Near the end of a helix, between a serine and a methionine, sits an isoleucine: a branched, oily side chain with no charge and no means of hydrogen bonding. It belongs to our target, Group-specific protein from the Bacillus cereus group, shown here in a sequence that may cover just one domain.

Target: MAIIVFDPKEIETASNFTLVFTADGNSTKFSINKSFKELMEKEHLYHILPKYDDEAEILTLTLNKDKGIEFRNKAGEPKHQINATEVFNAMCSIMHIEHGNKLTFQRNENEFSCYVQKRVKK

The binder is a nanobody of 118 residues, with three variable loops, CDR1 to CDR3, on a conserved framework.

Starting design: QVQLVESGGGLVQAGGSLRLSCVVSGSTISDNIVGWYRQAPGKQRELVAAILPSGSTRYVDSVKGRFTISKDNAKKTVYLQMNSLKPEDTADYFCNLLTFDGNPRLVWGQGTQVTVSS

The two are predicted to dock like this:
Amino acid sequence: MAIIVFDPKEIETASNFTLVFTADGNSTKFSINKSFKELMEKEHLYHILPKYDDEAEILTLTLNKDKGIEFRNKAGEPKHQINATEVFNAMCSIMHIEHGNKLTFQRNENEFSCYVQKRVKK
Amino acid sequence: QVQLVESGGGLVQAGGSLRLSCVVSGSTISDNIVGWYRQAPGKQRELVAAILPSGSTRYVDSVKGRFTISKDNAKKTVYLQMNSLKPEDTADYFCNLLTFDGNPRLVWGQGTQVTVSS
């Protein structure tokens, strides 16, 4: 195991990449922040493929050109939220994610990883 | 268009085994979350087992140690091996595919009935 030393100056200047499963009435949305949207526009990669490793409790988002959730409409305009209530409720159930919780990702190129706390709350 | 067809359900005595199969057409399963849900009469549909693109699996507590989900990506087929069956496992079993090819959606099969007699 390597020891990672976080320089506070680097942390302060780093972009935060976040995801929230946003509850809005009976809807559940996959909400990404401005950092994700700006990177998508810069790299011309408008898809996020989520992967969940249940044993490691790691959610990984991969930014790519053709797999996963598309953050563009038919006119090619970028989005920051995708509404698919049944789908995202299934994801929250499988991954034990509460709506509204902000997930913050560690970036490695176009792959973004986050530990998802394994805590059942009522 | 993505379609899922379940097979392998039936009537089995308590303590017996069944193997459910779900054949997926119109998509791959390697990059999708695929799972089995069940619904008994008058009850809500519940997750039974899921297999993720990485190969990670998840089970509801009531089936752990008795049920095993697996898949064959080349055959686009997902399996649920059900051992040590109990009457409370009686339900309609549905496979589904959680897909992110374009708009995110859940695609459901039509279901296969499992009846466990005491």

Residues are numbered sequentially along each chain, not by an antibody scheme. Every structure and every effect on binding here is a computer prediction, not a measurement. Each step mutates the best design so far, the template, beginning with one that the model cannot place on the target with confidence.

## Step 1: L106Y

L106Y trades a CDR3 leucine, which has no dependable contacts yet, for a larger aromatic residue. Predicted engagement of the target wanes. The variant's placement is also uncertain, so contacts offer no explanation, and the template stays.

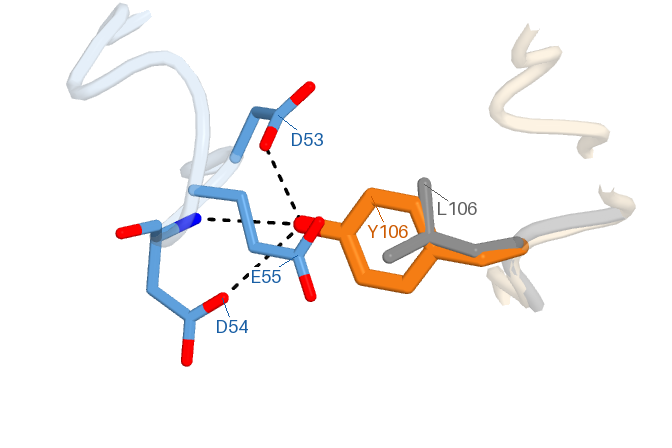
L106Y near target Asp53, Asp54 and Glu55, with the old binder laid onto the new pose; in close-ups the old side chain is gray, the new one orange and target residues blue. Throughout, dashed lines are the polar contacts of just the one model drawn; the text counts only contacts that most of the models share.

## Step 2: L106K

L106K gives the same unplaced leucine a positively charged replacement. When you put it into the binder, predicted affinity falls. The model still finds no convincing arrangement, and the leucine remains.

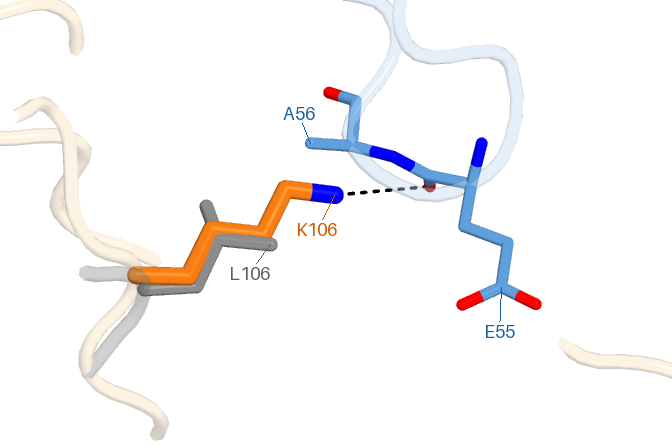
L106K near target Glu55 and Ala56, with the old binder laid onto the new pose.

## Step 3: S54M, D101T and L106K

L106K now comes with S54M in CDR2 and D101T in CDR3, none at a position with known contacts. If these mutations are made, the binder is expected to bind worse. Its position remains unresolved, and all three are dropped.

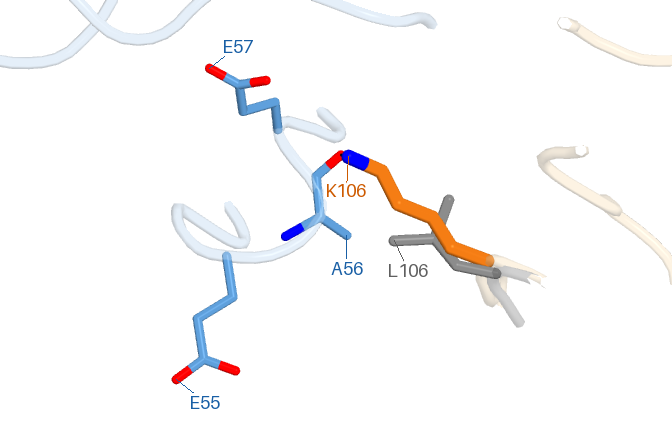
L106K near target Glu55, Ala56 and Glu57, with the old binder laid onto the new pose.

## Step 4: L52T, G102N and L106S

L52T in CDR2 and G102N and L106S in CDR3 put polar side chains at positions with no established partners. Following these mutations, the modelled complex is less stable. With no reliable structure and three changes at once, the cause is unclear. The template is unchanged.

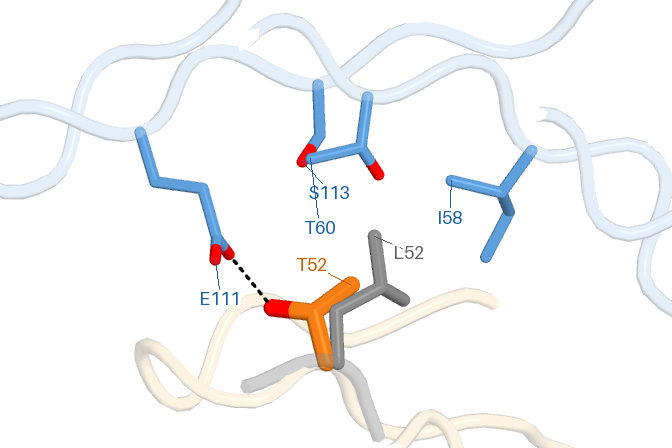
L52T near target Ile58, Thr60, Glu111 and Ser113, with the old binder laid onto the new pose.

## Step 5: L98Y

L98Y enlarges another CDR3 leucine whose contacts are unknown. The variant's computed engagement of the target weakens. There is again no trustworthy interface to inspect, and the binder keeps Leu98.

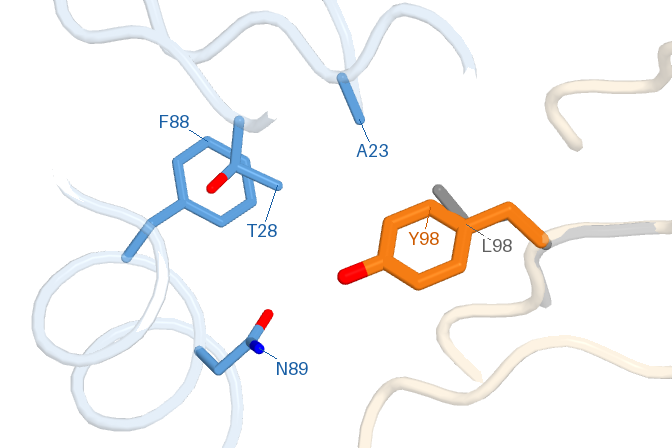
L98Y near target Ala23, Thr28, Phe88 and Asn89, with the old binder laid onto the new pose.

## Step 6: Y59I

Y59I replaces a CDR2 tyrosine, likewise without known partners, with a smaller, branched hydrophobic residue. When you make this swap, predicted affinity rises. The binder now takes up a readable position, yet its Ile59 has no consistent contact with the target. The effect may be indirect, perhaps through the shape of CDR2. This variant becomes the template.

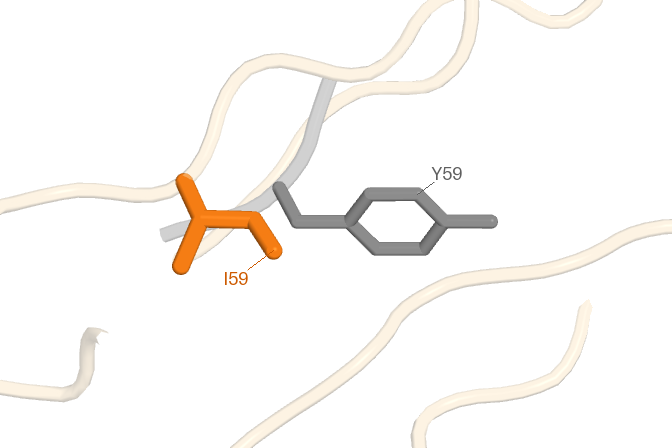
Y59I, with no target residue close enough to be drawn.

## Step 7: S56N

The binder's Ser56, in CDR2, rests against target Asp54, and S56N gives it an amide. With this mutation, the binder is expected to bind about equally well.

The asparagine keeps that contact and adds a hydrogen bond to the aspartate. Elsewhere, binder Pro104 meets target Ala84, while binder Trp108 loses its hydrogen bond to target Glu86. The gains and the loss may cancel, and the template keeps its serine.

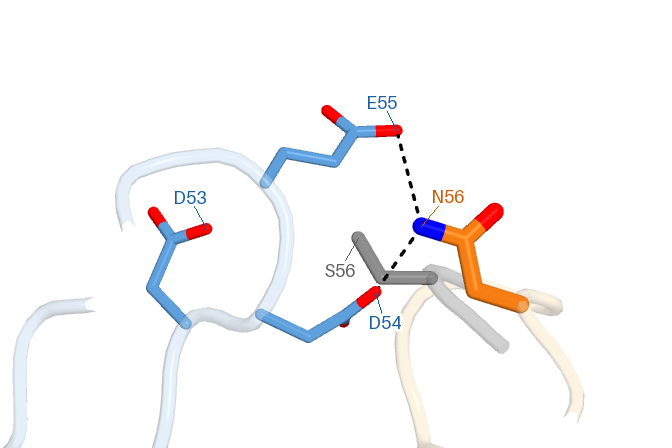
S56N beside target Asp53, Asp54 and Glu55.

## Step 8: S54G, T99I and F100Y

S54G in CDR2 and T99I in CDR3 alter residues with no lasting target contact. F100Y adds a hydroxyl to a CDR3 ring that lies against target Pro50, Gly68, Ile69, Val87 and Met91, and whose backbone hydrogen bonds to that of Gly68. Following these mutations, the predicted complex is far more stable.

The new tyrosine hydrogen bonds to the backbone of target Pro50, leaves Val87, and shifts its backbone pairing to Ile69. Binder Asp31 gains a salt bridge with target Lys67, and framework Leu47 meets target Ile94, though the Trp108 bond to target Glu86 goes. The binder seems to settle differently as a whole, and no single mutation can take the credit. All three enter the template.

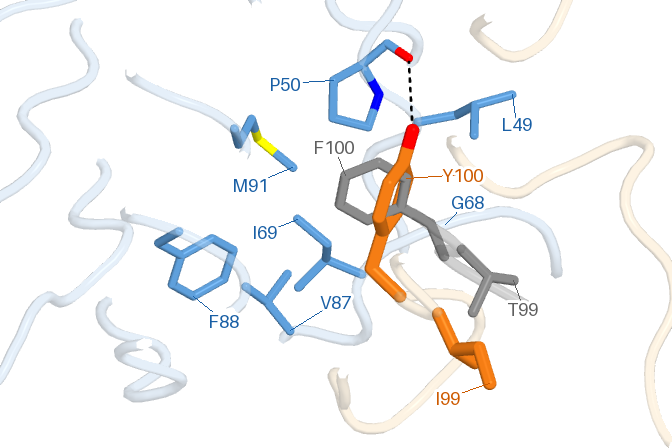
F100Y and T99I with target Leu49, Pro50, Gly68, Ile69, Val87, Phe88 and Met91.

## Step 9: R58L, G102N and L106K

R58L removes a CDR2 arginine that lies against target Asp54, Ile94 and His96, forming a salt bridge with the aspartate and hydrogen bonds to the histidine and the Ile94 backbone. G102N changes a glycine whose backbone pairs with target Gly68 and Glu70. L106K replaces a leucine now resting on target Glu86 and Val87.

Predicted engagement drops sharply, and the model can no longer place the binder. Any of these disruptions could be responsible, and none is kept.

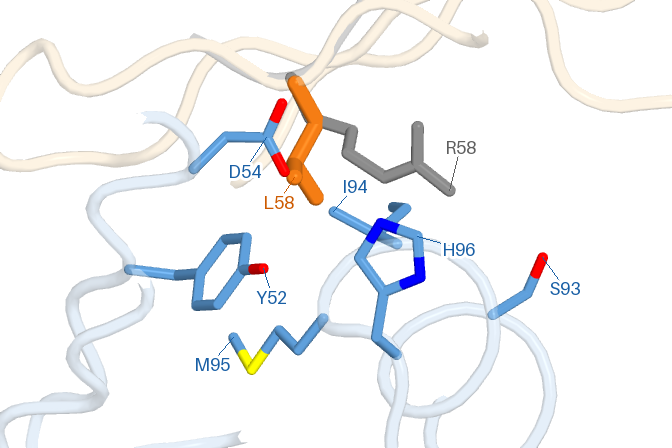
R58L laid onto the template's pose, with target Tyr52, Asp54, Ser93, Ile94, Met95 and His96.

## Step 10: G102W

G102W puts the largest side chain on the glycine that pairs with the backbone of target Gly68 and Glu70. When you put it into the binder, predicted affinity falls.

The pairing disappears, and the tryptophan only grazes Glu70. Glycine probably allows a close approach or a backbone bend that tryptophan cannot match, and it stays.

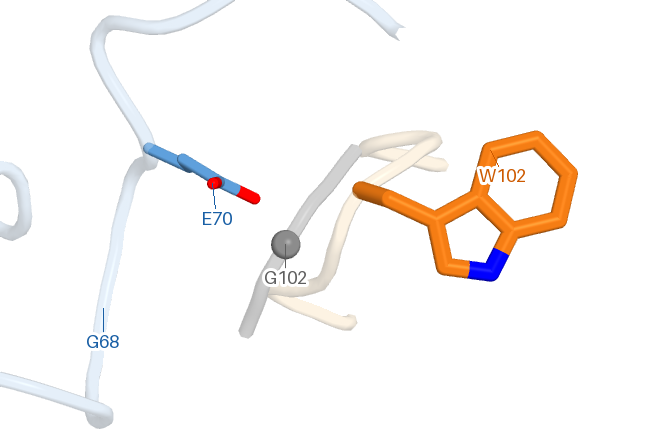
G102W beside target Gly68 and Glu70.

## Step 11: D31E, S56R and D101S

D31E lengthens the CDR1 aspartate that forms a salt bridge with target Lys67. S56R and D101S replace residues that hydrogen bond to the target backbone, at Tyr52 and Gly68 respectively. If all three are made, the binder is expected to bind worse.

The arginine finds a salt bridge with target Asp53, but the glutamate merely brushes target Leu49 and Lys67, and the serine hardly reaches Gly68. The new charge pair apparently fails to repay the lost bonds, though the mutations cannot be judged separately. The template stands.

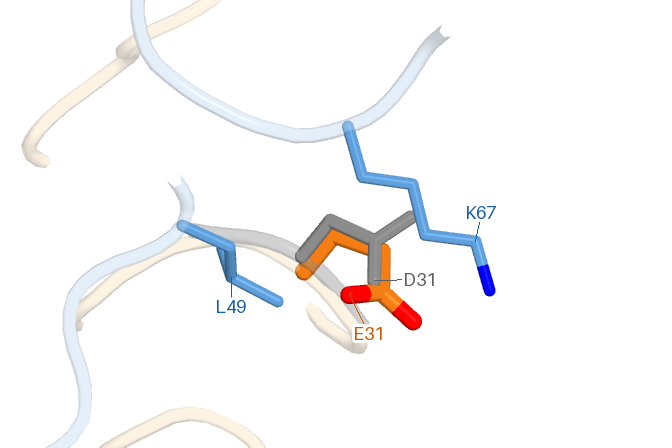
D31E beside target Leu49 and Lys67.

## Step 12: S56H, R58P and L106F

S56H replaces the serine bonded to target Tyr52, R58P the arginine spanning target Asp54, Ile94 and His96, and L106F the leucine against target Glu86 and Val87. Following these mutations, the modelled complex is much less stable.

No dependable arrangement survives. Proline lacks arginine's charge and reach and restricts the backbone, but either new ring at the other positions could also interfere. All three are discarded.

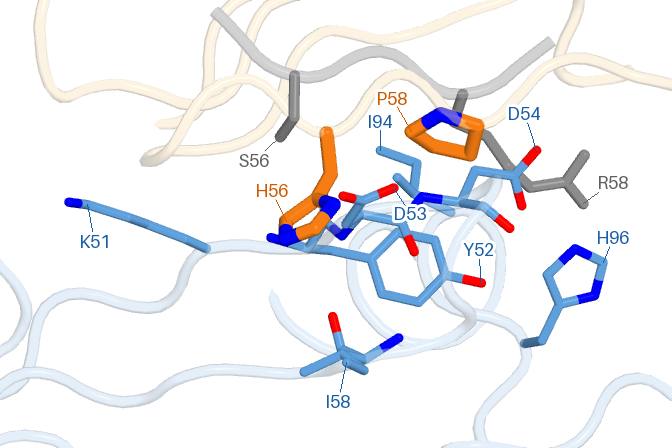
R58P and S56H laid onto the template's pose, with target Lys51, Tyr52, Asp53, Asp54, Ile58, Ile94 and His96.

## Step 13: L98A

L98A trims a leucine that now sits against Val87, Ala90 and Met91 on the target's helix. Computed engagement declines steeply, and the binder's position becomes uncertain. Alanine is probably too short to cover this hydrophobic surface, so the leucine remains.

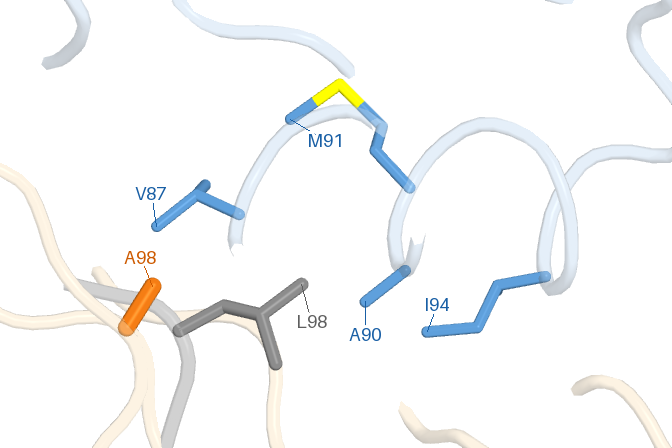
L98A laid onto the template's pose, with target Val87, Ala90, Met91 and Ile94.

## Step 14: L106A

L106A shortens the leucine that touches target Glu86 and Val87. When you make this cut, predicted affinity falls a long way, and the model loses its confident placement. Leucine likely shields the valine and the glutamate's carbon stem from water. Size alone may not suffice, since tyrosine and lysine also fared worse in the starting design. Leu106 stays.

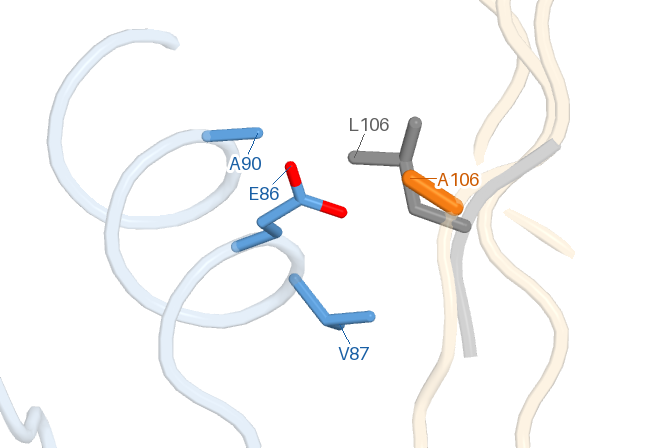
L106A laid onto the template's pose, with target Glu86, Val87 and Ala90.

## Step 15: Y100A

Y100A removes the ring that nestles among target Pro50, Gly68, Ile69 and Met91, along with its hydrogen bond to the Pro50 backbone. If it is made, the binder is expected to bind far worse.

Alanine retains only the backbone pairing with target Ile69, and binder Trp108 regains its bond to target Glu86. Neither seems to compensate for leaving the hollow empty, and the template is unchanged.

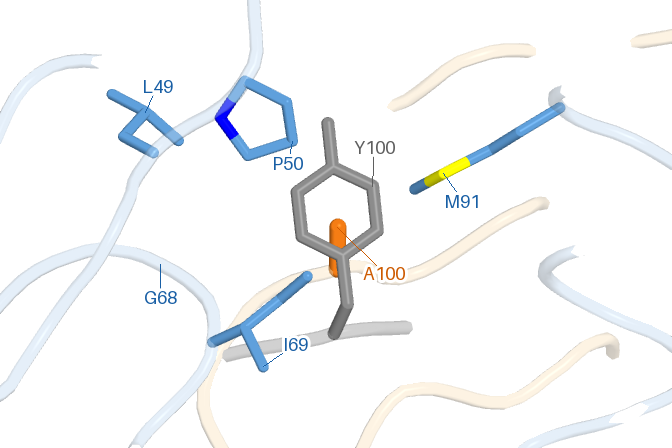
Y100A with target Leu49, Pro50, Gly68, Ile69 and Met91.

## Step 16: Y100W

Y100W offers a larger ring system to the tyrosine's target neighbors, Pro50, Gly68, Ile69 and Met91. Following this mutation, the predicted complex is about equally stable.

Tryptophan touches all of them plus target Val87, and the Trp108 bond to target Glu86 returns. However, the hydrogen bonds to target Pro50 and Ile69 are gone. Extra coverage may offset their loss, and the template keeps tyrosine.

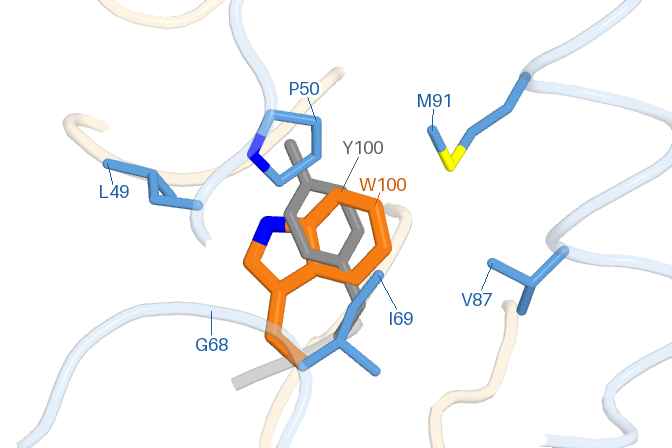
Y100W with target Leu49, Pro50, Gly68, Ile69, Val87 and Met91.

## Step 17: R58T

R58T puts a short, neutral residue in place of the arginine that reaches target Asp54, Ile94 and His96. Modelled engagement wanes drastically, leaving no reliable placement. This isolates the position, and suggests that arginine's length, charge or both help hold the binder here. The arginine is retained.

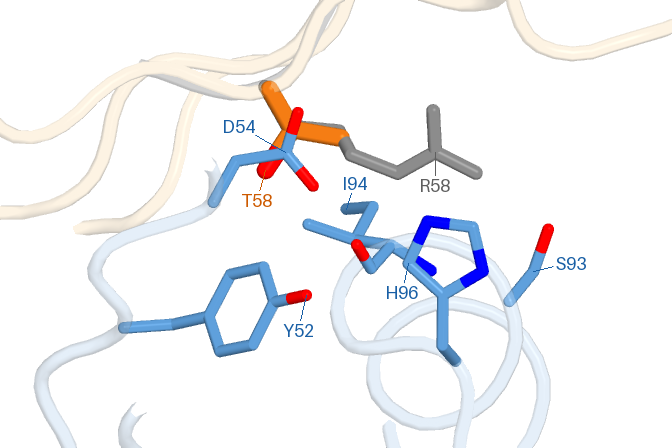
R58T laid onto the template's pose, with target Tyr52, Asp54, Ser93, Ile94 and His96.

## Step 18: R58D

R58D reverses the charge of that arginine, the salt bridge partner of target Asp54. When you put it into the binder, predicted affinity falls.

The binder adopts a different pose, where the new aspartate forms a salt bridge with target Lys102 and a hydrogen bond with target Thr104. Repulsion from Asp54 plausibly disfavors the original site, and the alternative may explain why the loss is milder than with threonine. The template stays.

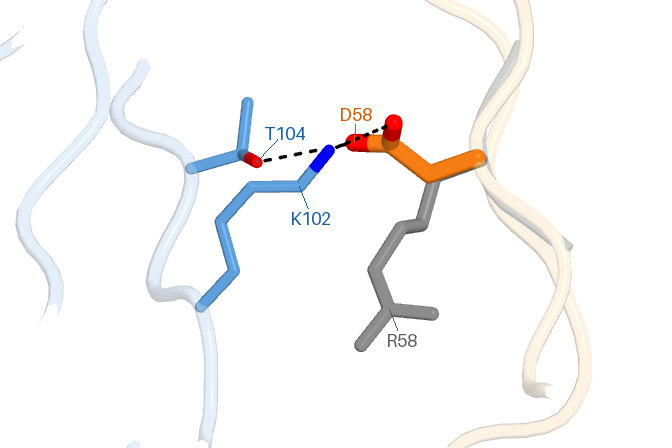
R58D near target Lys102 and Thr104, with the old binder laid onto the new pose.

## Step 19: Y100L

Y100L puts a smaller, nonaromatic side chain in place of the tyrosine lodged among target Pro50, Gly68, Ile69 and Met91. If it is made, the binder is expected to bind better.

Leucine still contacts Pro50, Gly68 and Ile69 and keeps the backbone pairing with Ile69, while giving up Met91 and the hydrogen bond to Pro50. The contacts alone do not explain the gain. Perhaps leucine fills enough of the hollow, unlike alanine, and fits more easily than the rings. It joins the template.

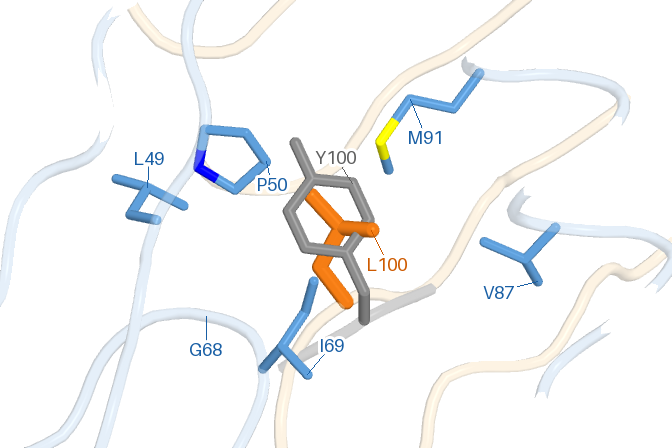
Y100L with target Leu49, Pro50, Gly68, Ile69, Val87 and Met91.

## What the target wants

The best design carries S54G, Y59I, T99I and F100L. It has a confidently modelled interface and is predicted to bind far better than the start.

Best design: QVQLVESGGGLVQAGGSLRLSCVVSGSTISDNIVGWYRQAPGKQRELVAAILPGGSTRIVDSVKGRFTISKDNAKKTVYLQMNSLKPEDTADYFCNLLILDGNPRLVWGQGTQVTVSS

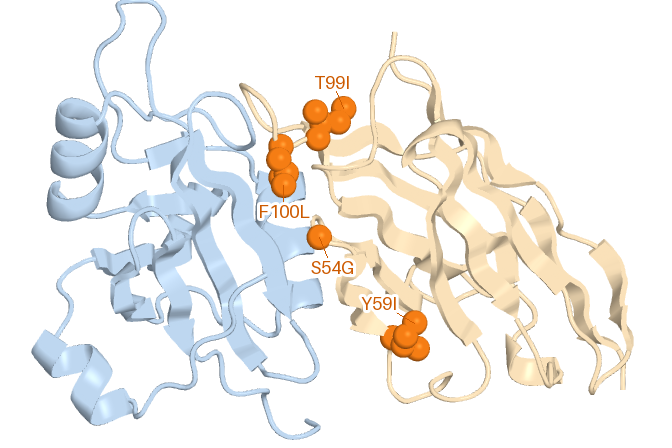
The whole complex, with the target pale blue, the binder pale orange and side chains that differ from the start as orange spheres.

The predictions favor hydrophobic cover for the target's helix. Binder Leu98 meets target Val87 and Ala90, and binder Leu106 meets target Glu86 and Val87, with neither tolerating alanine. In contacts that no step isolates, binder Pro104 lies against target Ile69, Ile82, Ala84, Val87 and Phe88, while binder Leu47, Ala50 and Leu52 gather around target Ile94, the isoleucine we began with.

Beside target Pro50, Gly68 and Ile69, the predictions favor a medium-sized hydrophobic residue at binder position 100: leucine leads, tyrosine and tryptophan follow, and alanine trails badly. Glycine at position 102 suits backbone pairing with target Gly68 and Glu70. Position 58 favors arginine, long and positive, across target Asp54, Ile94 and His96. Binder Asp31, paired with target Lys67, and binder Ser56, bonded to the target's Tyr52 backbone, look worth keeping on weaker evidence.

The changes to avoid, by these predictions, are shrinking the CDR3 leucines to alanine, adding bulk at position 102, and putting a short or acidic residue at position 58.